# A nanobody against glutathione S-transferase D1, replacement by replacement

A leucine on a helix of glutathione S-transferase D1, an insect detoxification enzyme, meets all three binding loops (CDRs) of our starting nanobody. Every structure and binding outcome here comes from computation rather than experiment.

Target sequence: MDFYYIIESAPCRSILMLAQSLGVELNRKILSLKNGEHLTPEFLKINPQHTIPTLVDNGHSIWESRAILIYLAEAYGKDDSLYPKCPKKRAVVNQRLFFDLNLYGCFGDYYYPVARDKQTPVPERLTKLEGQLEFLNTFLDGQTYAANDSLSIADFTLFASVTTFAICDIDLSKYPNIVRWLENLSKTLPGADENQKGCELMKVYFK

Starting nanobody: EVQLVESGGGLVQAGGSLRLSCVASGITIGNSPLAWYRQPPGNERDWVATIEGGRLMYADSVKGRFTVSRDNAKNTLYLQMNSLEPEDTATYYCWDVRYQIWGQGTLVTVSS

A model of the two together, with the target as the first chain:
């Protein structure tokens, strides 16, 4: 299946890590955002929103990284551990997926105007991001994983997001549950080394 | 009905300059990613430049020589072409990413 991505993108890295964990083989296709390859007539036939990550599985196009995570877990998971079928457990995983969407959005609202557009940092946007990190730290209190205290697709998306924040100089030291969770997943999550390399490339992407 | 109309093409000597215009009707171009493509005689369309919000993107072959811009008040996309080379000879098209429509094209011929 074709996977359109860049390694610098946290949402893209979450899919790479899940695919490794599932043993799913991806035909990796780098899509240069700098050269507008996402805006070509050819790519718009695949994804009219012109975003990455985009997955094509037997002619079926899926974008929105969190929807791709759900699709891969349901279509290629050996069991339901990463995306439970139990409605109560599934609801918590979904809650964390939407939480991550807002969390990464807060990071983007703070970081991209500064890094890409060379604007002055807006302190209120950092405060908003830190408020979301406080919630994540609370969710992890007394837990090993972000949802239902078992590994799920929520951990993949949140780990990609938060490791990106760390490389981009967001101070995580005041969130001890996040620090513990990051240390654990850095050692245990398949593809964590590649995720770290992608974070390093993200740090210099706009330079 | 949505239309894109290119103009400003013509015959120019190598080293010369030309400014192409693409006037939109039925849409507001300031909301869309917009691109210039060119089709050399007997060849496929090649990407030239894209404007998306405040970002300007260029093919390697035109970097430093071509500048894409827009004028929202005139609903017009521009391509300023400097230091033209015979290899720049092509029909130039504008492309609206949101509506996925092409203009009719304007011919640029660069003589040696």
């Amino acid at each position: 299946m074709d996977f359109y991505y860049i390694i610098e993108s946290a949402p893209c890295r979450s899919i790479l890590m899940l695919a490794q964990s599932l043993g799913v083989e991806l035909n990796r296709k780098i899509l240069s955002l700098k050269n507008g390859e996402h805006l070509t007539p050819e790519f718009l036939k695949i994804n009219p929103q012109h975003t990455i990550p985009t997955l094509v599985d037997n002619g079926h196009s899926i974008w929105e990284s969190r929807a791709i995570l759900i699709y891969l877990a349901e279509a290629y998971g050996k069991d339901d551990s990463l995306y439970p079928k139990c409605p109560k457990k599934r609801a918590v995983v979904n809650q964390r997926l939407f939480f991550d969407l807002n969390l990464y959005g807060c990071f983007g609202d703070y970081y991209y105007p500064v890094a890409r557009d060379k604007q002055t940092p807006v302190p209120e946007r950092l405060t908003k991001l830190e408020g979301q990190l406080e919630f994540l730290n609370t969710f992890l209190d007394g837990q090993t994983y972000a949802a239902n205290d078992s590994l799920s697709i929520a951990d993949f998306t949140l780990f990609a997001s938060v490791t990106t924040f760390a490389i981009c100089d967001i101070d995580l030291s005041k969130y001890p549950n996040i620090v513990r969770w990051l240390e654990n997943l850095s050692k245990t999550l398949p593809g964590a080394d590649e995720n770290q390399k992608g974070c390093e490339l993200m740090k210099v992407y706009f330079k | 009905e949505v239309q894109l109309v290119e103009s400003g093409g013509g015959l120019v000597q190598a080293g010369g300059s030309l400014r192409l215009s693409c006037v939109a009707s039925g849409i507001t171009i300031g909301n869309s990613p917009l691109a210039w493509y060119r089709q050399p005689p007997g060849n496929e369309r090649d990407w030239v430049a894209t404007i998306e919000g405040g970002r300007l993107m260029y093919a390697d072959s035109v970097k430093g020589r071509f500048t894409v811009s827009r004028d929202n008040a005139k609903n017009t996309l521009y391509l300023q072409m400097n230091s033209l080379e015979p290899e720049d000879t092509a029909t130039y098209y504008c492309w609206d990413v949101r509506y996925q429509i092409w203009g009719q094209g304007t011919l640029v011929t660069v003589s040696s």

Numbering is sequential along each chain, not by an antibody scheme. That leucine is target Leu39, touched by binder Pro33, Glu52 and Val97. Nearby, binder Trp95, Val97, Gln100 and Trp102 together cover target Pro41 and Leu44, while binder Met57 rests against target Lys34 and Asn35.

## Trial 1: R55W

Q: What happens when CDR2 trades an arginine for tryptophan?

A: R55W brings a predicted gain and becomes the running best. Binder Arg55 sits near the like charge of target Arg116, whereas Trp55 lies against both Arg116 and target Phe206. The replacement probably relieves repulsion while adding an aromatic surface suited to both neighbours. Binder Glu52 also gains a hydrogen bond to target His38.

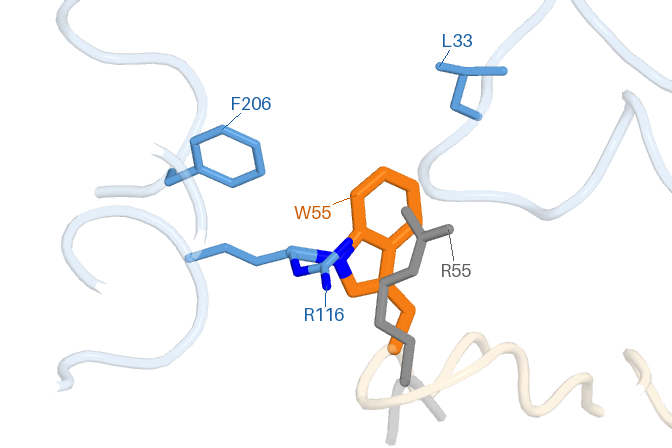
R55W, with the old side chain in gray, the new one in orange and target Leu33, Arg116 and Phe206 in blue. Throughout, dashed lines are the polar contacts of just the one model drawn; only those that persist from model to model count as bonds in the text.

## Trial 2: P33T+T50N+V97I

Q: How does one replacement in each CDR fare?

A: P33T+T50N+V97I gives a large predicted loss and is dropped. In the running best, binder Pro33 touches target Leu39, Thr50 grazes it, and Val97 spans Leu39 and Leu44. The variant cannot be placed reliably on the target. The fit around Leu39 may be disturbed, but no single replacement can be blamed.

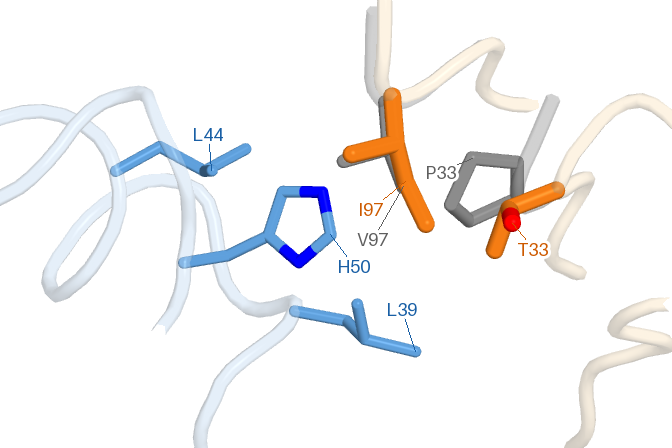
V97I and P33T beside target Leu39, Leu44 and His50.

## Trial 3: P33W+Y58E+W95S

Q: What if CDR1 acquires an aromatic side chain while the other loops each give one up?

A: The predicted effect of P33W+Y58E+W95S is strongly negative, so the running best stands. No dependable binding arrangement emerges. Serine probably cannot cover target Pro41 and Leu44 as binder Trp95 does, and Trp33 may crowd target Leu39. Binder Tyr58 only brushes target Asn35 beforehand, and its share is unknown.

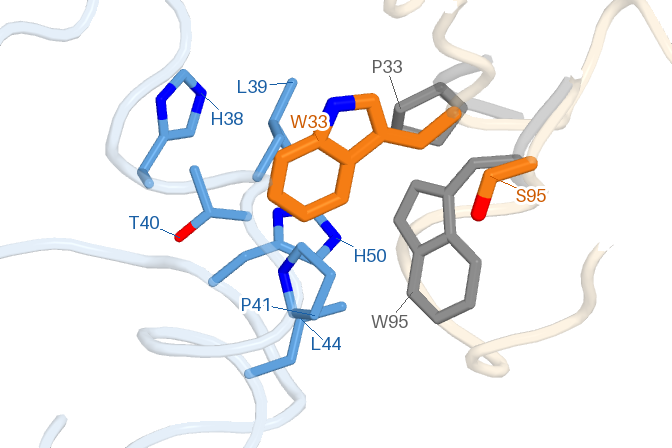
P33W and W95S laid onto the earlier design's pose, near target Leu39, Pro41 and Leu44.

## Trial 4: S32D+L34A+W95F

Q: What comes of two CDR1 replacements and a smaller aromatic in CDR3?

A: S32D+L34A+W95F yields a predicted gain, and all three join R55W in the running best. Binder Phe95 keeps tryptophan's contacts with target Pro41 and Leu44. Binder positions 32 and 34 make no consistent target contact before or after. The contacts therefore leave the gain unexplained, and the credit belongs to the group.

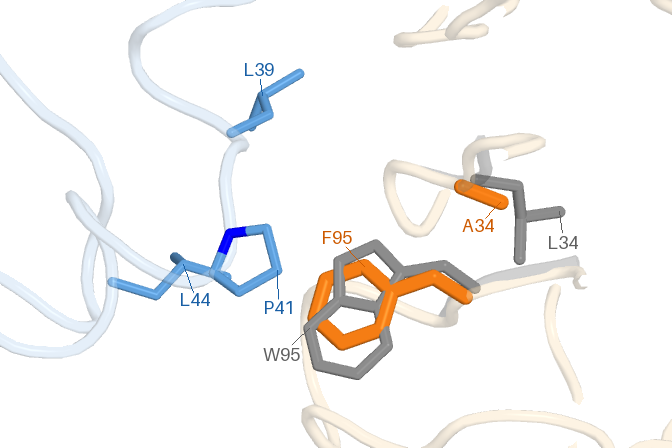
W95F and L34A with target Leu39, Pro41 and Leu44.

## Trial 5: P33A+F95L+V97Y

Q: Suppose the aromatic ring moves from binder position 95 to 97, with alanine at 33?

A: A large predicted loss follows P33A+F95L+V97Y, and none of it is kept. The original residues together cover target Leu39, Pro41 and Leu44, while the variant finds no convincing placement. Tyrosine may be too bulky for valine's space, though this trial cannot separate the three effects.

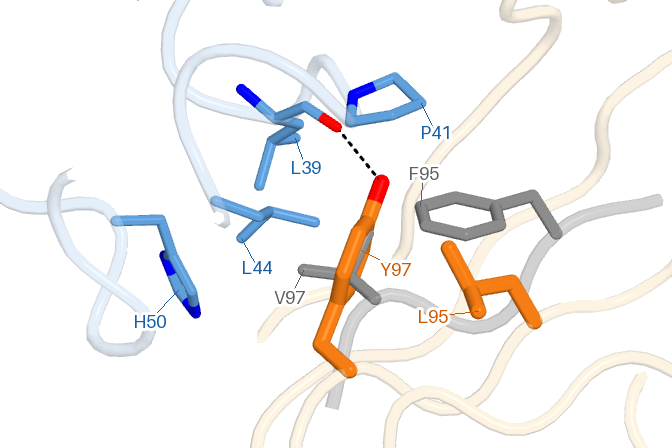
V97Y and F95L near target Leu39, Pro41, Leu44 and His50.

## Trial 6: E52S+W55R+M57V

Q: How does CDR2 respond to two shorter side chains and the return of arginine?

A: E52S+W55R+M57V has a strongly negative predicted effect and is set aside. Beforehand, binder Glu52 engages target His38 and Leu39, Trp55 meets Arg116 and Phe206, and Met57 lies along Lys34 and Asn35. Afterwards, the nanobody's position is uncertain. Renewed repulsion from target Arg116 plausibly contributes, as may the shorter reach of serine and valine.

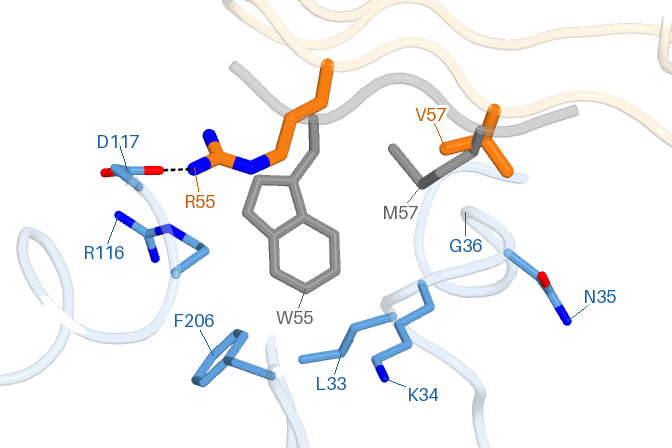
M57V and W55R with target Lys34, Asn35, Arg116 and Phe206.

## Trial 7: F95Y

Q: What does adding a hydroxyl to binder Phe95 do?

A: F95Y produces a predicted loss, so phenylalanine stays. Tyr95 still contacts target Pro41 and Leu44, so a change of partners is not the explanation. Both target side chains are nonpolar, and one possibility is that the hydroxyl sheds water without finding a hydrogen bond in return.

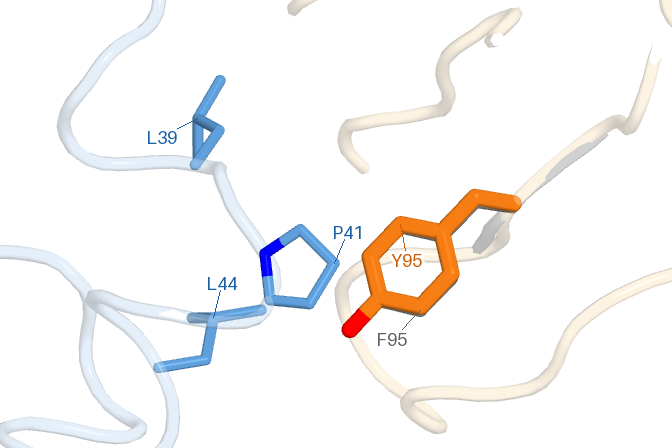
F95Y beside target Leu39, Pro41 and Leu44.

## Trial 8: E52F

Q: What if phenylalanine replaces the glutamate in CDR2?

A: The predicted effect of E52F is negative, and the running best keeps Glu52. Binder Phe52 touches target Leu39 and reaches His50, but the hydrogen bond to target His38 disappears. Binder Thr50 also loses the contact it has with Leu39 in the running best. The new ring apparently does not repay those changes.

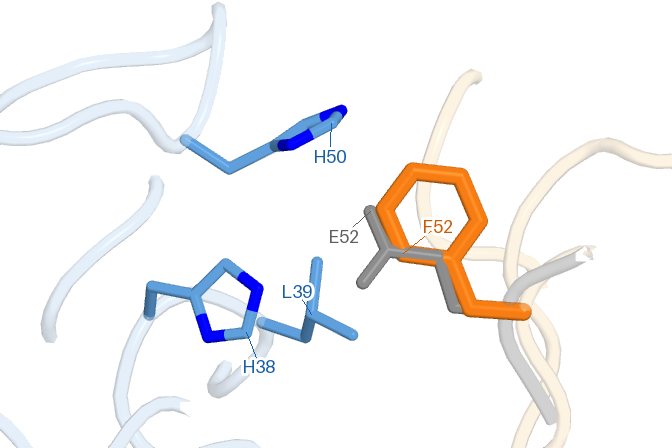
E52F among target His38, Leu39 and His50.

## Trial 9: Q100R

Q: How does a positive charge at binder position 100 in CDR3 play out?

A: Q100R registers a predicted loss and is not carried forward. Arginine leans on target Leu44 as glutamine does, while binder Thr50 again parts from target Leu39. A charge beside a leucine may be less suitable than a neutral amide, though the contacts do not settle the cause.

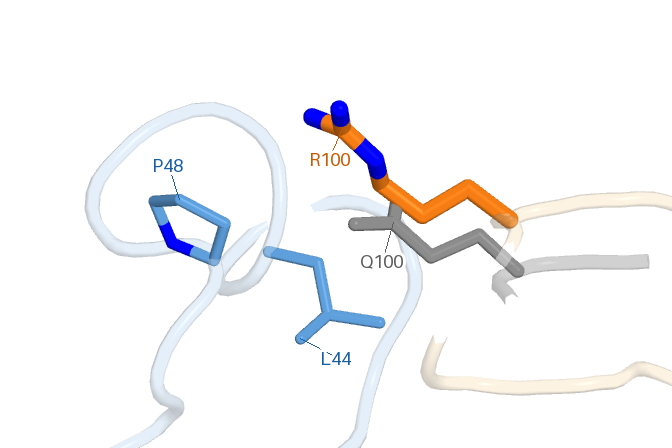
Q100R with target Leu44 and Pro48.

## Trial 10: P33D+E52R+V97I

Q: What follows from adding one charge, reversing another and enlarging a valine?

A: For P33D+E52R+V97I, the predicted loss is large, leaving the running best unchanged. All three original binder residues touch target Leu39, and the variant has no trustworthy docking geometry. Altered charge around that leucine could be responsible. So could V97I, which also appears in trial 2 but has not been tested alone.

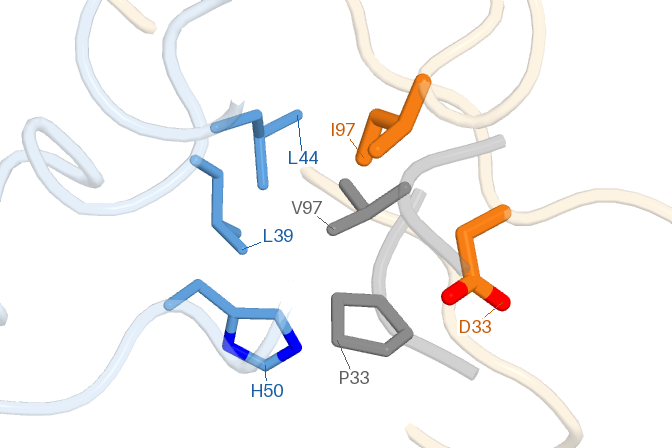
V97I and P33D near target Leu39, Leu44 and His50.

## Trial 11: T50F+E52I+V97S

Q: What if CDR2 becomes more hydrophobic and CDR3 more polar?

A: T50F+E52I+V97S is discarded with a large predicted loss. Binder Thr50, Glu52 and Val97 all rest on target Leu39 beforehand, but the new complex is too uncertain to read. Crowding by Phe50, removal of the hydrogen bond to target His38 and poorer coverage of target Leu44 are all possible causes.

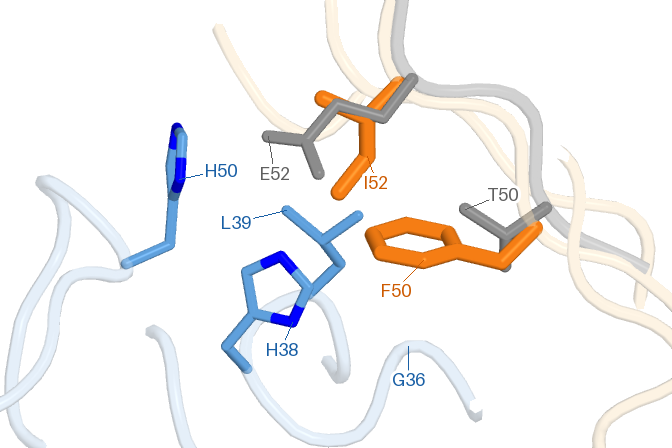
E52I and T50F laid onto the earlier design's pose, with target His38, Leu39 and His50.

## Trial 12: W55F+M57T+F95P

Q: How does the design fare with three contacting side chains made smaller?

A: With W55F+M57T+F95P, the predicted effect is sharply negative, and the running best holds. The nanobody no longer settles into a clear position. These replacements probably thin the packing against target Arg116 and Phe206, Lys34 and Asn35, and Pro41 and Leu44, respectively. Proline might also distort the backbone at the start of CDR3.

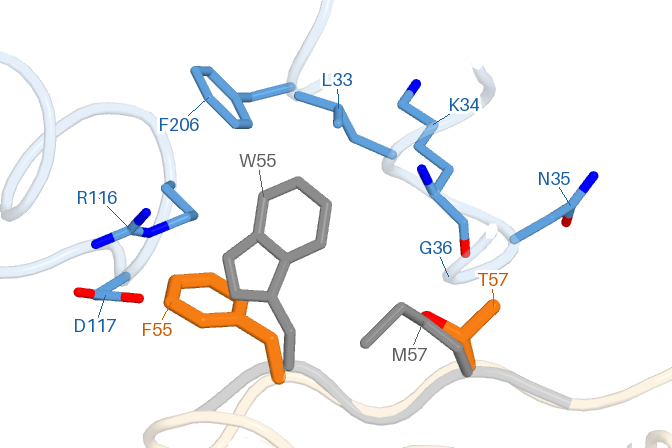
M57T and W55F laid onto the earlier design's pose, beside target Lys34, Asn35, Arg116 and Phe206.

## Trial 13: V97W

Q: What does tryptophan do at binder position 97?

A: V97W alone causes a large predicted loss, so valine remains. Val97 fits against target Leu39 and Leu44, whereas the tryptophan variant has no reliable placement. The likely reason is that the double ring needs more room than these leucines allow.

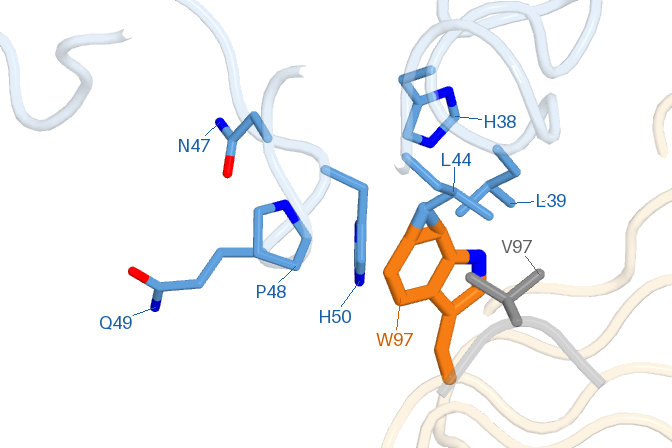
V97W with target Leu39, Leu44, Pro48 and His50.

## Trial 14: P33G

Q: What happens when glycine replaces the proline in CDR1?

A: The predicted effect of P33G is positive, and it enters the running best. Binder Gly33 gives up proline's contact with target Leu39, but neighbouring Asp32 now presses against target His50 and hydrogen-bonds to it. A smaller, more flexible residue may let the loop bring that aspartate into reach.

The gain comes even though binder Thr50 leaves target Leu39 and binder Glu52 loses its hydrogen bond to target His38. That bond therefore looks dispensable, at least once Asp32 is engaged.

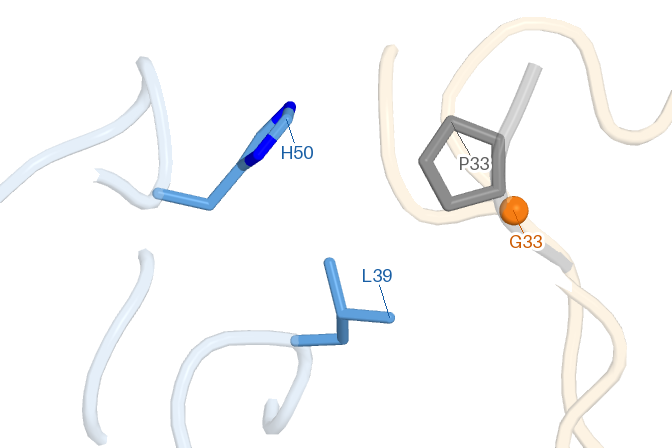
P33G beside target Leu39 and His50.

## Trial 15: F95K

Q: How does lysine compare with phenylalanine at binder position 95?

A: F95K leads to a large predicted loss and is not kept. Phe95 covers target Pro41 and Leu44, while the lysine variant yields no well-defined complex. A flexible, charged chain is probably a poor match for this nonpolar patch.

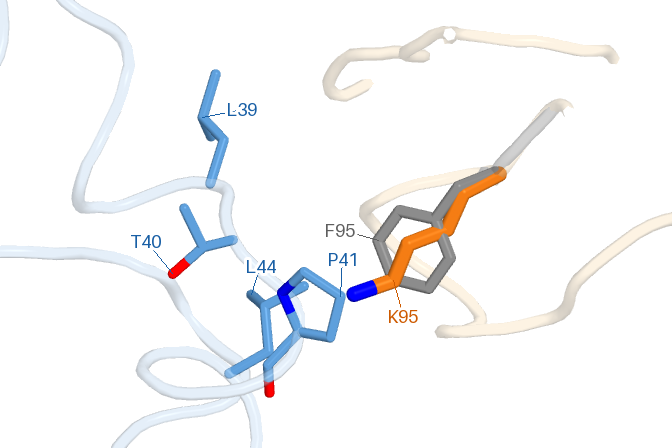
F95K laid onto the earlier design's pose, near target Leu39, Pro41 and Leu44.

## The final design: S32D+P33G+L34A+R55W+W95F

The overall best comes from trial 14 and includes the replacements from trials 1 and 4. It shows a large predicted gain over the start, with a confidently modelled interface.

Final nanobody: EVQLVESGGGLVQAGGSLRLSCVASGITIGNDGAAWYRQPPGNERDWVATIEGGWLMYADSVKGRFTVSRDNAKNTLYLQMNSLEPEDTATYYCFDVRYQIWGQGTLVTVSS

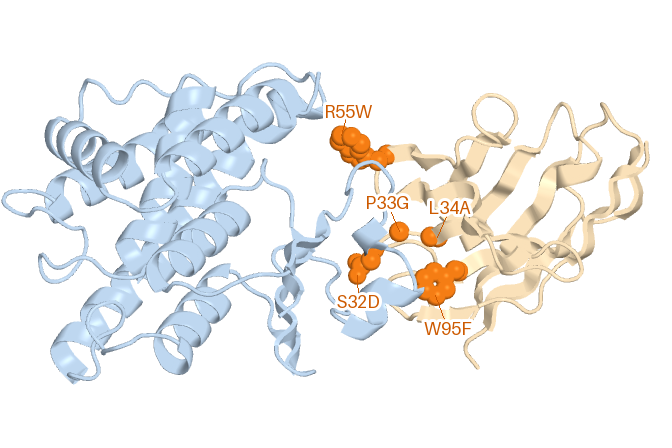
The final complex, with the target in pale blue, the binder in pale orange and side chains that differ from the start as orange spheres.

## What this target wants from a binder

The predictions favor close nonpolar packing over target Leu39, Pro41 and Leu44. That means an aromatic ring at binder position 95, phenylalanine in the best design, and compact valine at 97. Neutral Gln100 adds contact with target Leu44, and the binder's framework residues Tyr37 and Trp102 meet Pro41.

Around that patch, they favor binder Trp55 against target Arg116 and Phe206, and Gly33 beside an Asp32 that hydrogen-bonds to target His50. Binder Glu52 stays against target Leu39. Binder Met57 covers target Lys34 and, with framework Trp47, Asn35, though no trial isolates either residue's contribution.

The predictions argue against arginine at binder positions 55 and 100, tyrosine and especially lysine at 95, phenylalanine at 52, and tryptophan at 97. They also favor changing contacts one at a time, since every trial that replaces several firmly contacting residues together ends in a large predicted loss.